Edits to a nanobody directed at a DUF3846 protein

The target was a DUF3846 domain-containing protein from Eubacteriales.

Target sequence: MNNNMMTVLLVQPGKYPVEITMEDTLQELQKQVGGTIEIVYPWPDRSVGLVCHDEGKLLGLPLNRALPEIGDAIAGNFLLCGLCDTEDGGSLCSLPPDQMAYMKQHFREPHFFIESAEGVGYFRVTPKVYDNLMGKPKKKPSREQGER

Starting nanobody, numbered sequentially along the chain: QVQLQESGGGLVQAGGSLRLSCAASGGIDPSWVLGWFRQAPGKEREFVAASFWLIDATYYADSVRGRFTISRDNAKNTVYLEMNSLKPEDTAVYYCAAMRLARRGPTDFLKVDFWGQGTQVTVSS

Backbone model:
Amino acid sequence: MNNNMMTVLLVQPGKYPVEITMEDTLQELQKQVGGTIEIVYPWPDRSVGLVCHDEGKLLGLPLNRALPEIGDAIAGNFLLCGLCDTEDGGSLCSLPPDQMAYMKQHFREPHFFIESAEGVGYFRVTPKVYDNLMGKPKKKPSREQGER
Amino acid sequence: QVQLQESGGGLVQAGGSLRLSCAASGGIDPSWVLGWFRQAPGKEREFVAASFWLIDATYYADSVRGRFTISRDNAKNTVYLEMNSLKPEDTAVYYCAAMRLARRGPTDFLKVDFWGQGTQVTVSS
């Protein structure tokens, strides 16, 4: 018995989005997101569902991308899927090619977040700069070589 | 202790320019990230620009990129915001901010530790 496959966009903190192919099952959605999921619909005119962790901020997952469209930000991995009508009602499906292209550009650059009591800000960075600002270990430059 | 004093706000016509200054004192050194936020009436305070002195890097909110320039003079412990091509939507109180990297679990982020008192910028149509 074959499960239906769908092609969707995976967006991860600090990374460029990647197109992936996966089974359209709850188990595979939960695997990509890292736990229990919720689906939000930030763009009412696009037939696109955003699948994310339903408690990502409470669990302390890193903030991924700001969504000014709904005044919020998503924590942890998320997927962008198509929304399709089926004989049994609506379901998640492949992201149509035009939406795939749009969303790859829209979410291309990682966001680095600024937190305060007055609100949350962000700015766009490359994955390399993101990793550097996130304090990941870097190889120490050699003083004999005069690097950096 | 830490004080951030903004100046340079005022009234300007759309399309005009303005330069804001923020003098920092009370223990702010080059490792601090200095920047600007703004708050329009009835809205949340939003990020505008940040200057990372130690890595010689500047970053901007999407709404101001290409129009605003942040710069920093560490000898004077002062950060500047040059605002060009101003629009009525830029009308807000502009706040200087002092920020440091903070960690929550495996994740670093910038945290605003200190604010200035703000300076009003009004852009007329």

All structures and binding effects described here were computed, not measured, and may be mistaken.

Introducing L110P into the binder greatly decreased its predicted affinity. Leu110, in the CDR3 loop, had rested its side chain on target Ile114 and Phe123 while its backbone hydrogen-bonded to that of target Phe113 and Glu115. The mutant could not be placed reliably on the target. Proline lacks an amide hydrogen and probably disrupted this strand-like pairing as well as the packing.

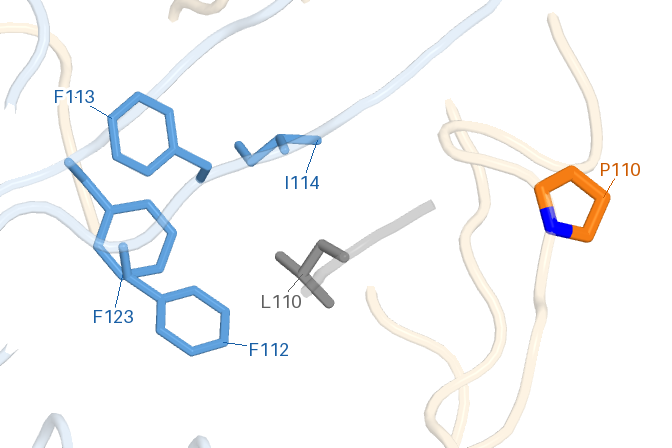
L110P laid onto the earlier pose near target Ile114 and Phe123, with the old side chain gray, the new one orange and target residues blue. Only one of the repeated predictions is pictured each time, with dashes for its possible hydrogen bonds; a bond that most other predictions lack is treated as absent in the text.

When D108F/L110G was modeled in the starting design, the complex was strongly destabilized. Binder Asp108, also in CDR3, had touched target Met134 and hydrogen-bonded to the backbone of target Gly135. No dependable binding geometry remained. Glycine removed the leucine side chain, a plausible cause, although the two edits could not be separated.

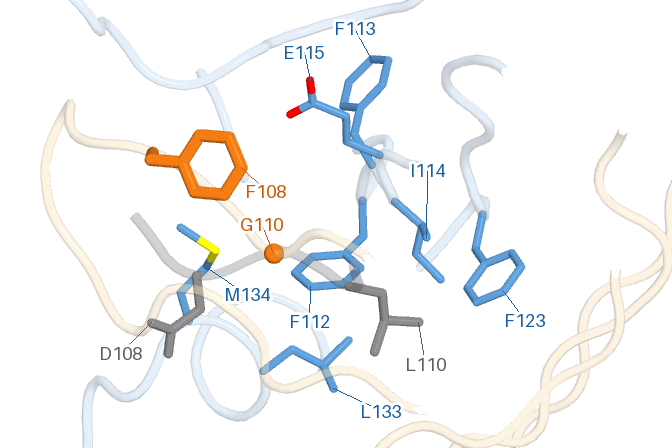
D108F/L110G beside target Ile114, Phe123 and Met134.

In the starting binder, L110F sharply reduced predicted binding. Phenylalanine preserved the hydrophobic character of the position, yet the mutant's placement was uncertain. The surface formed by target Ile114 and Phe123 apparently suited a branched aliphatic group better than a rigid ring.

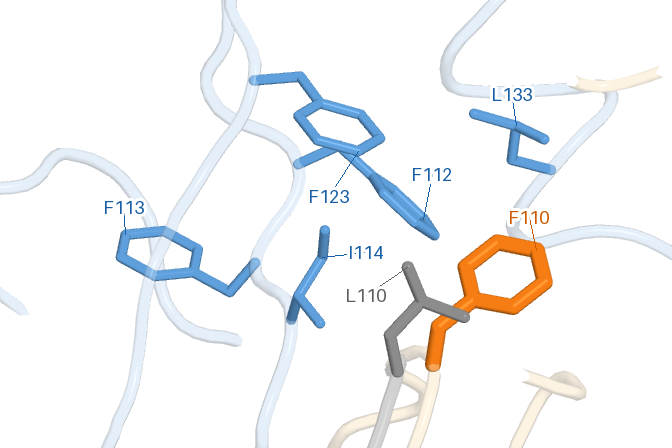
L110F beside target Ile114, Phe123 and Leu133.

For R104K/L110R, the computed verdict was a large loss. Arg104 in the binder's CDR3 had formed a salt bridge with target Glu115. Lysine kept that positive charge, whereas arginine at 110 brought a charge to a nonpolar patch. The latter seemed the likelier cause, but there was no trustworthy structure to settle the matter.

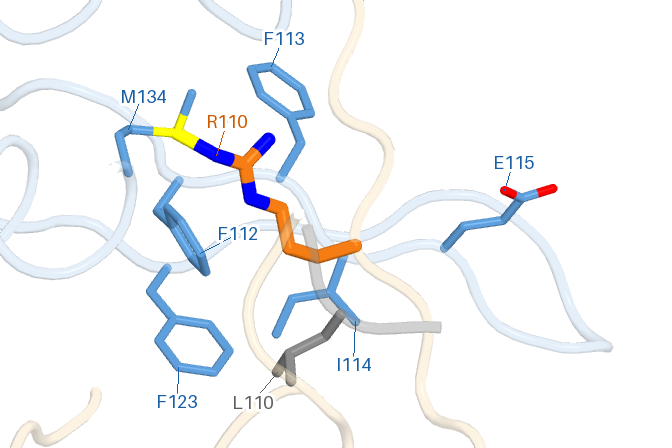
L110R near target Ile114, Glu115 and Phe123.

Introducing F109P/L110W greatly lowered the expected affinity. Binder Phe109 had lain against target Glu115, and the mutant had no well-defined pose. Proline may have distorted the paired backbone, tryptophan may have been too bulky for the leucine's site, or both.

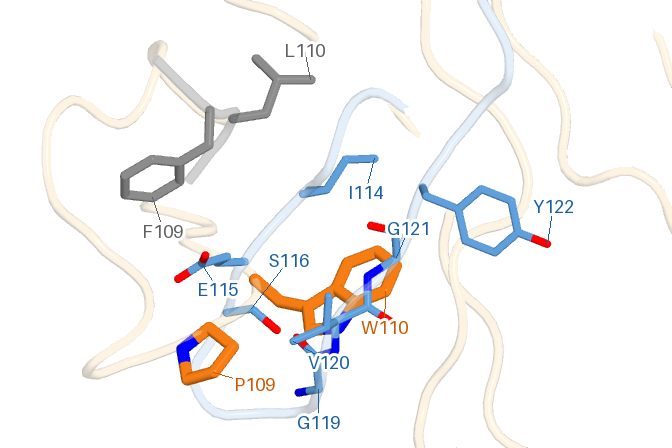
F109P/L110W laid onto the earlier pose near target Ile114, Glu115 and Tyr122.

When L110S was modeled, the complex was severely destabilized. Serine could in principle make the same backbone hydrogen bonds as leucine, yet no convincing arrangement emerged. This suggested that the pairing needed support from hydrophobic packing on target Ile114 and Phe123. The starting sequence remained the best design so far.

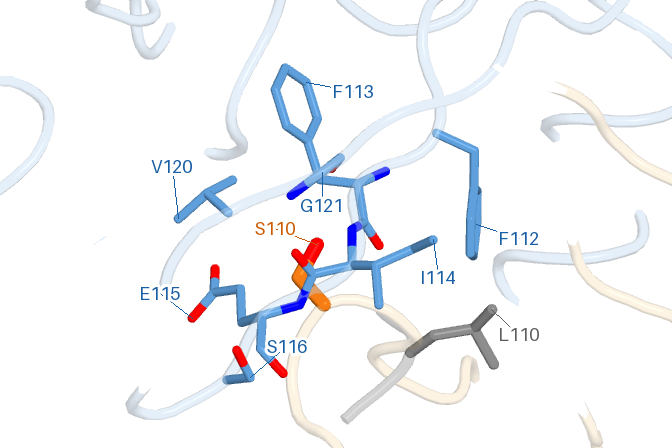
L110S laid onto the earlier pose near target Phe113, Ile114 and Glu115.

In this binder, D108I boosted predicted binding. Isoleucine kept the contact with target Met134, while the hydrogen bond to target Gly135 disappeared, as did the packing of binder Thr107 on target Pro62. A hydrocarbon probably suited the methionine better than a carboxylate, which is costly to withdraw from water. The edit was carried forward.

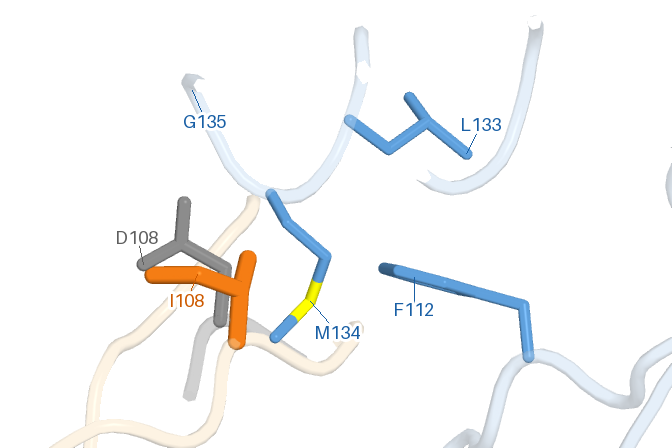
D108I beside target Phe112, Met134 and Gly135.

For A57H/Y59V in CDR2, the computed verdict was neutral against the best design so far. Binder Tyr59 had covered target Phe123 and Val125, whereas valine reached only Phe123. Histidine met target Val129, where alanine had made no lasting contact. The gain and loss may have offset each other, and neither edit was kept.

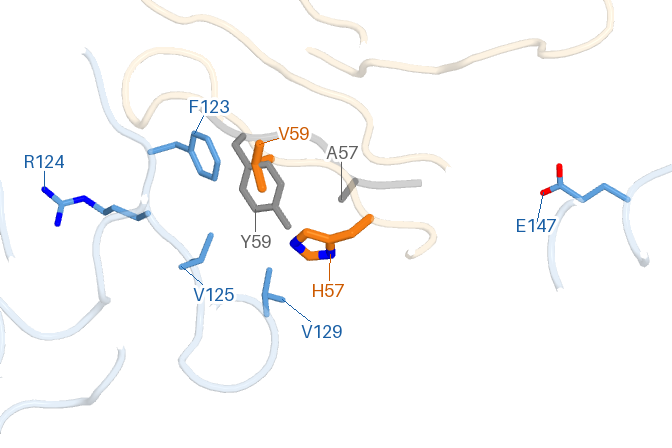
A57H/Y59V near target Phe123, Val125 and Val129.

Introducing R100K left predicted affinity essentially unchanged. Neither side chain at this CDR3 position engaged the target consistently, and the charge was conserved, so arginine stayed.

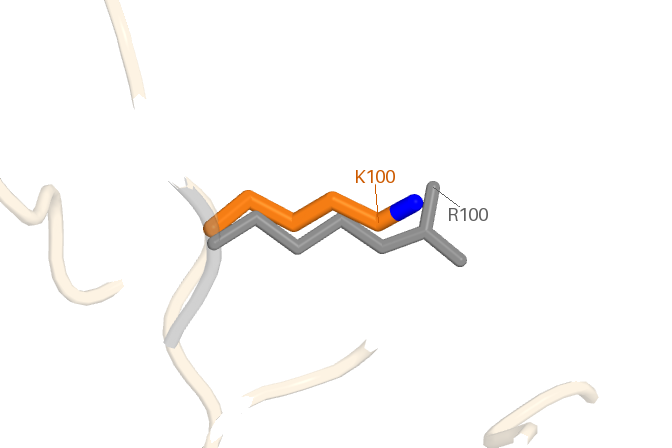
R100K, with no target residue near enough to be drawn.

When Y59N/L101M was modeled, the complex was strongly destabilized. Binder Asn59 retained target Phe123 but lost Val125. Met101 in CDR3 kept the leucine's contact with target Phe112 and added target Leu133. Binder Ile55, Pro106 and Thr107 also gained contacts, with target Leu133, Gly60 and the Leu61 backbone respectively. These additions did not explain the loss. Putting a small polar amide against a hydrophobic surface might have, although that edit was not tested alone.

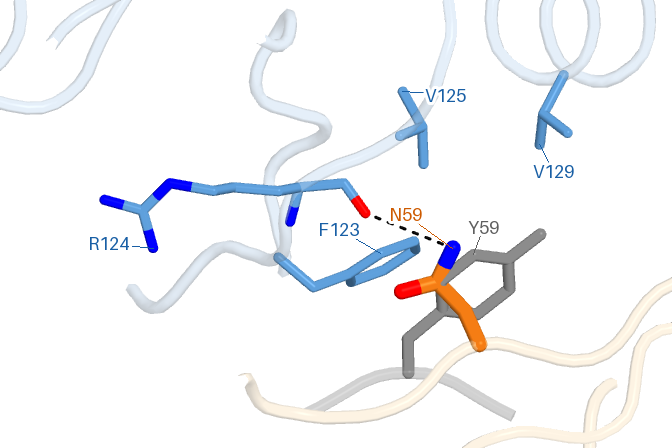
Y59N near target Phe123 and Val125.

In the best design so far, P106G did not appreciably alter predicted binding. This CDR3 proline had only grazed target Gly60 and Met134, and glycine made no persistent contact. Little seemed to depend on the ring in this setting, and the edit was not retained.

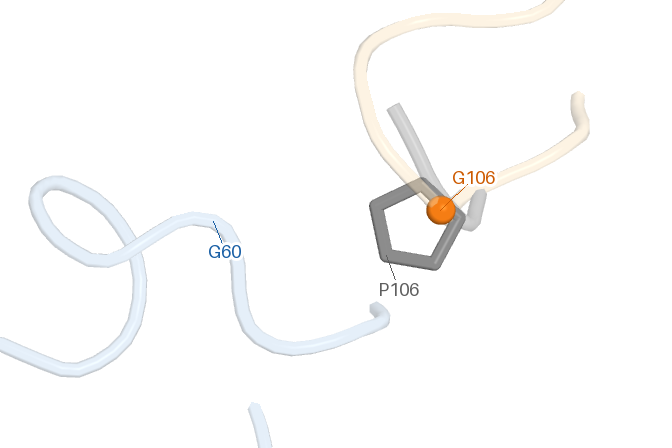
P106G beside target Gly60.

The computed verdict on K111R was neutral. Both side chains at this CDR3 position merely brushed target Glu115, so arginine brought no new salt bridge, and lysine stayed.

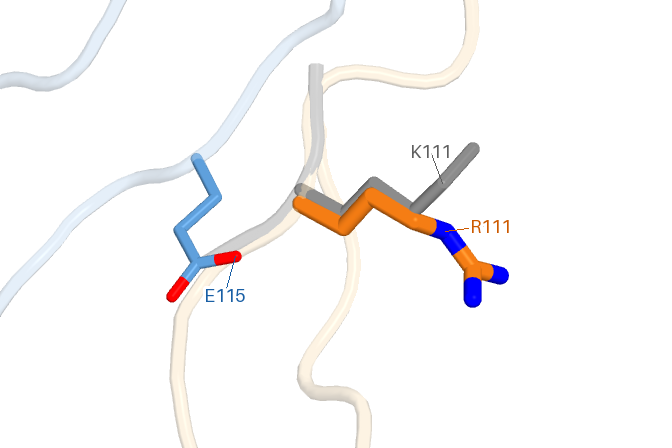
K111R beside target Glu115.

Introducing T107L decreased predicted affinity. Binder Thr107 had made glancing contacts with target Gly60, Pro62 and Met134, and leucine settled against Pro62. Firmer packing was evidently insufficient, perhaps because a wholly nonpolar group could not satisfy the polar backbone of this target loop. The edit was dropped.

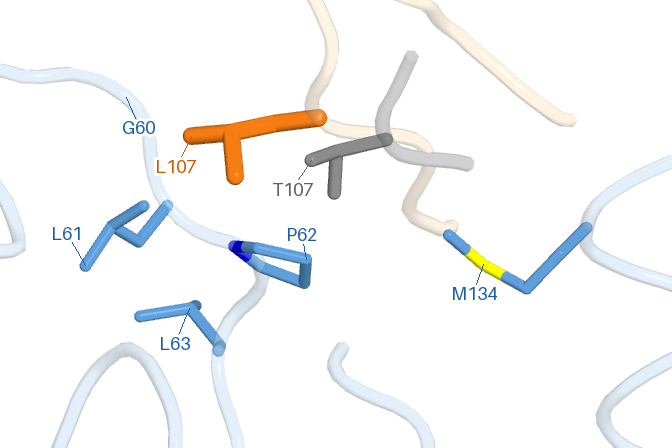
T107L near target Gly60, Pro62 and Met134.

When I55L/I108V was modeled, the complex was stabilized. In CDR2, Leu55 just reached target Leu133, whereas isoleucine had had no regular partner. Binder Val108 kept target Met134 and added Phe112, and binder Arg103 gained a hydrogen bond to the Met134 backbone. The smaller valine may have let CDR3 sit more snugly, but neither edit could be credited alone. Both were carried forward.

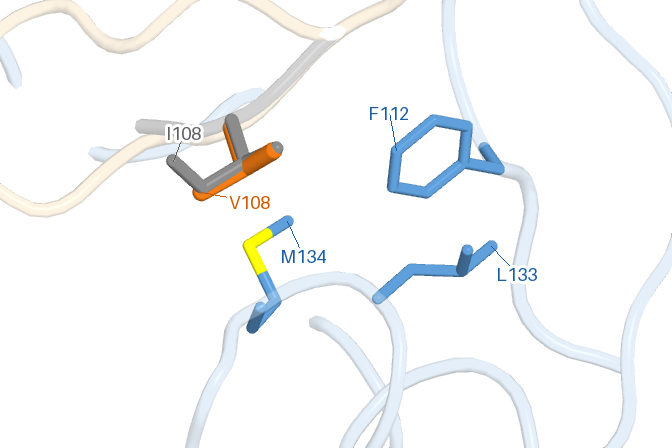
I108V beside target Phe112, Leu133 and Met134.

In this updated binder, Y59I reduced predicted binding. Isoleucine held target Phe123 but not Val125. Binder Arg65 also ceased to lie near the like-charged target Arg124, yet any relief of repulsion failed to compensate. Hydrophobicity without the reach of tyrosine appeared inadequate, and tyrosine stayed.

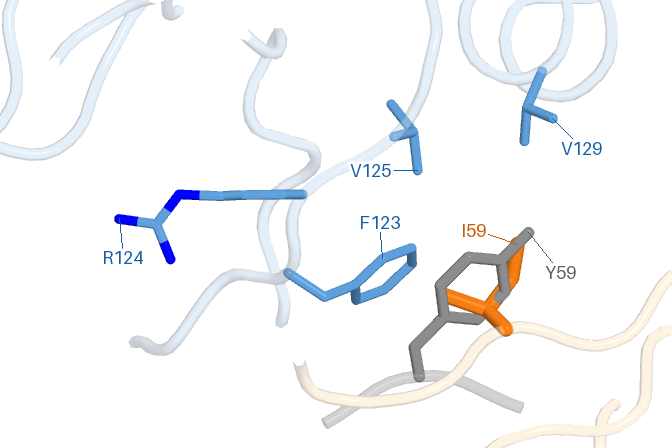
Y59I near target Phe123, Arg124 and Val125.

For T107H, the computed verdict was a gain. Where threonine had skimmed the surface, histidine packed against target Pro62 and Leu63 and hydrogen-bonded to the Leu63 backbone and to target Glu115. Binder Pro106 also came to rest on Pro62. Unlike leucine, the imidazole ring offered both a packing face and polar nitrogens, which probably allowed it to bridge the target's loop and strand. This mutant became the best design so far.

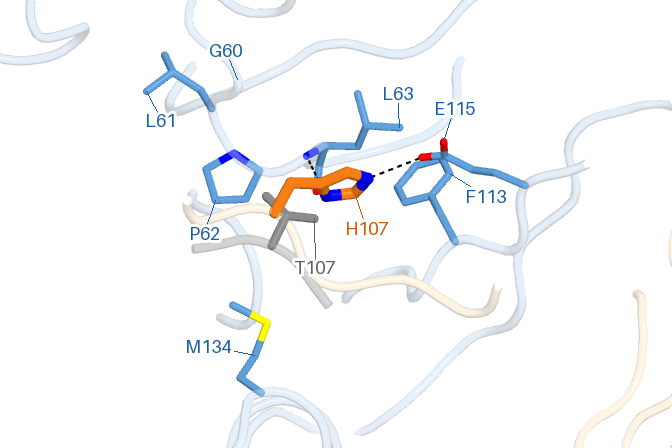
T107H among target Pro62, Leu63 and Glu115.

Introducing L55V/R103L greatly decreased predicted affinity. Binder Val55 lost the leucine's faint contacts with target Asn132 and Leu133, and binder Leu103 lacked the arginine's hydrogen bond to the target Met134 backbone. Farther along CDR3, Pro106 no longer packed against target Gly60 and Pro62, and His107 lost its bond to target Leu63. Arg103 may have braced the loop, though the paired edits left this unproven. Both were discarded.

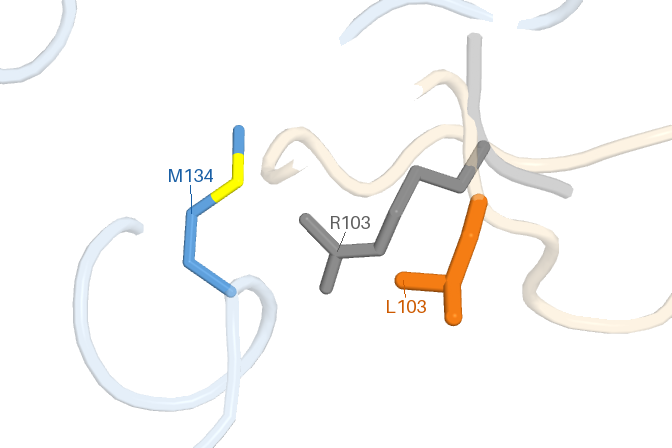
R103L near target Met134.

When Y59V was modeled alone, the complex was destabilized. Valine again kept target Phe123 and lost Val125, and new packing of binder Leu55 and Leu101 on target Leu133 did not make up the difference. This hinted that histidine had compensated in A57H/Y59V, although the rest of the binder had since changed. Tyrosine was retained.

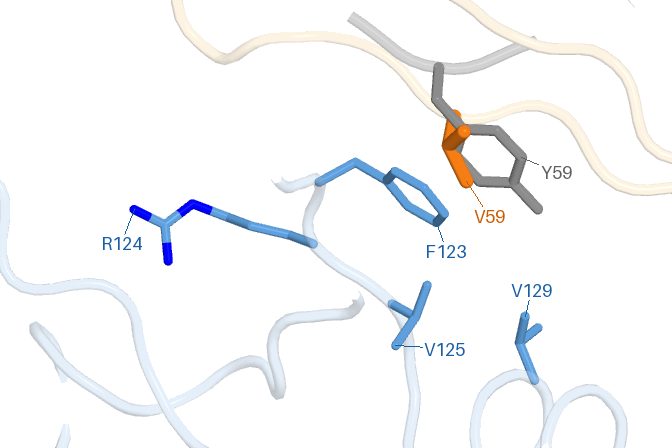
Y59V near target Phe123 and Val125.

The best design overall carried I55L/T107H/D108V, with position 108 reached by way of isoleucine. It was predicted to bind far better than the starting nanobody, and its interface was modeled with confidence.

Final sequence: QVQLQESGGGLVQAGGSLRLSCAASGGIDPSWVLGWFRQAPGKEREFVAASFWLLDATYYADSVRGRFTISRDNAKNTVYLEMNSLKPEDTAVYYCAAMRLARRGPHVFLKVDFWGQGTQVTVSS

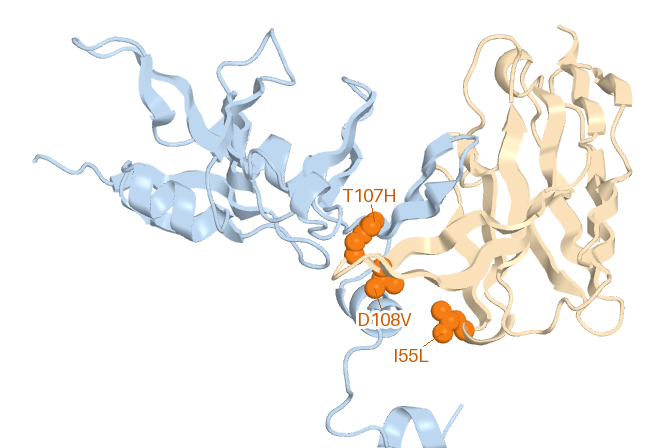
The final complex, with the target pale blue, the binder pale orange and the side chains changed by I55L/T107H/D108V as orange spheres.

The predictions favored a binder whose CDR3 paired, through the backbones of Leu110 and Val112, with the target strand from Phe113 to Glu115. They favored leucine at binder position 110 against target Ile114 and Phe123, and tyrosine at 59, long enough to span target Phe123 and Val125. Binder Phe37, Phe47 and Phe52 packed around the same hydrophobic patch, and salt bridges joined binder Asp62 to target Arg124 and binder Arg104 to target Glu115, although none of these was tested individually.

Around that core, the predictions favored a compact hydrophobic residue at binder position 108 beside target Met134, and histidine at 107 for combined packing and hydrogen bonding. Binder Leu55 and Arg103 were supported only by paired edits, while the substitutions tried at 100, 106 and 111 made little difference. The changes to avoid, on these predictions, were replacing Leu110, shortening Tyr59 without a compensating contact, placing a purely nonpolar leucine at 107, and giving up Leu55 and Arg103 together.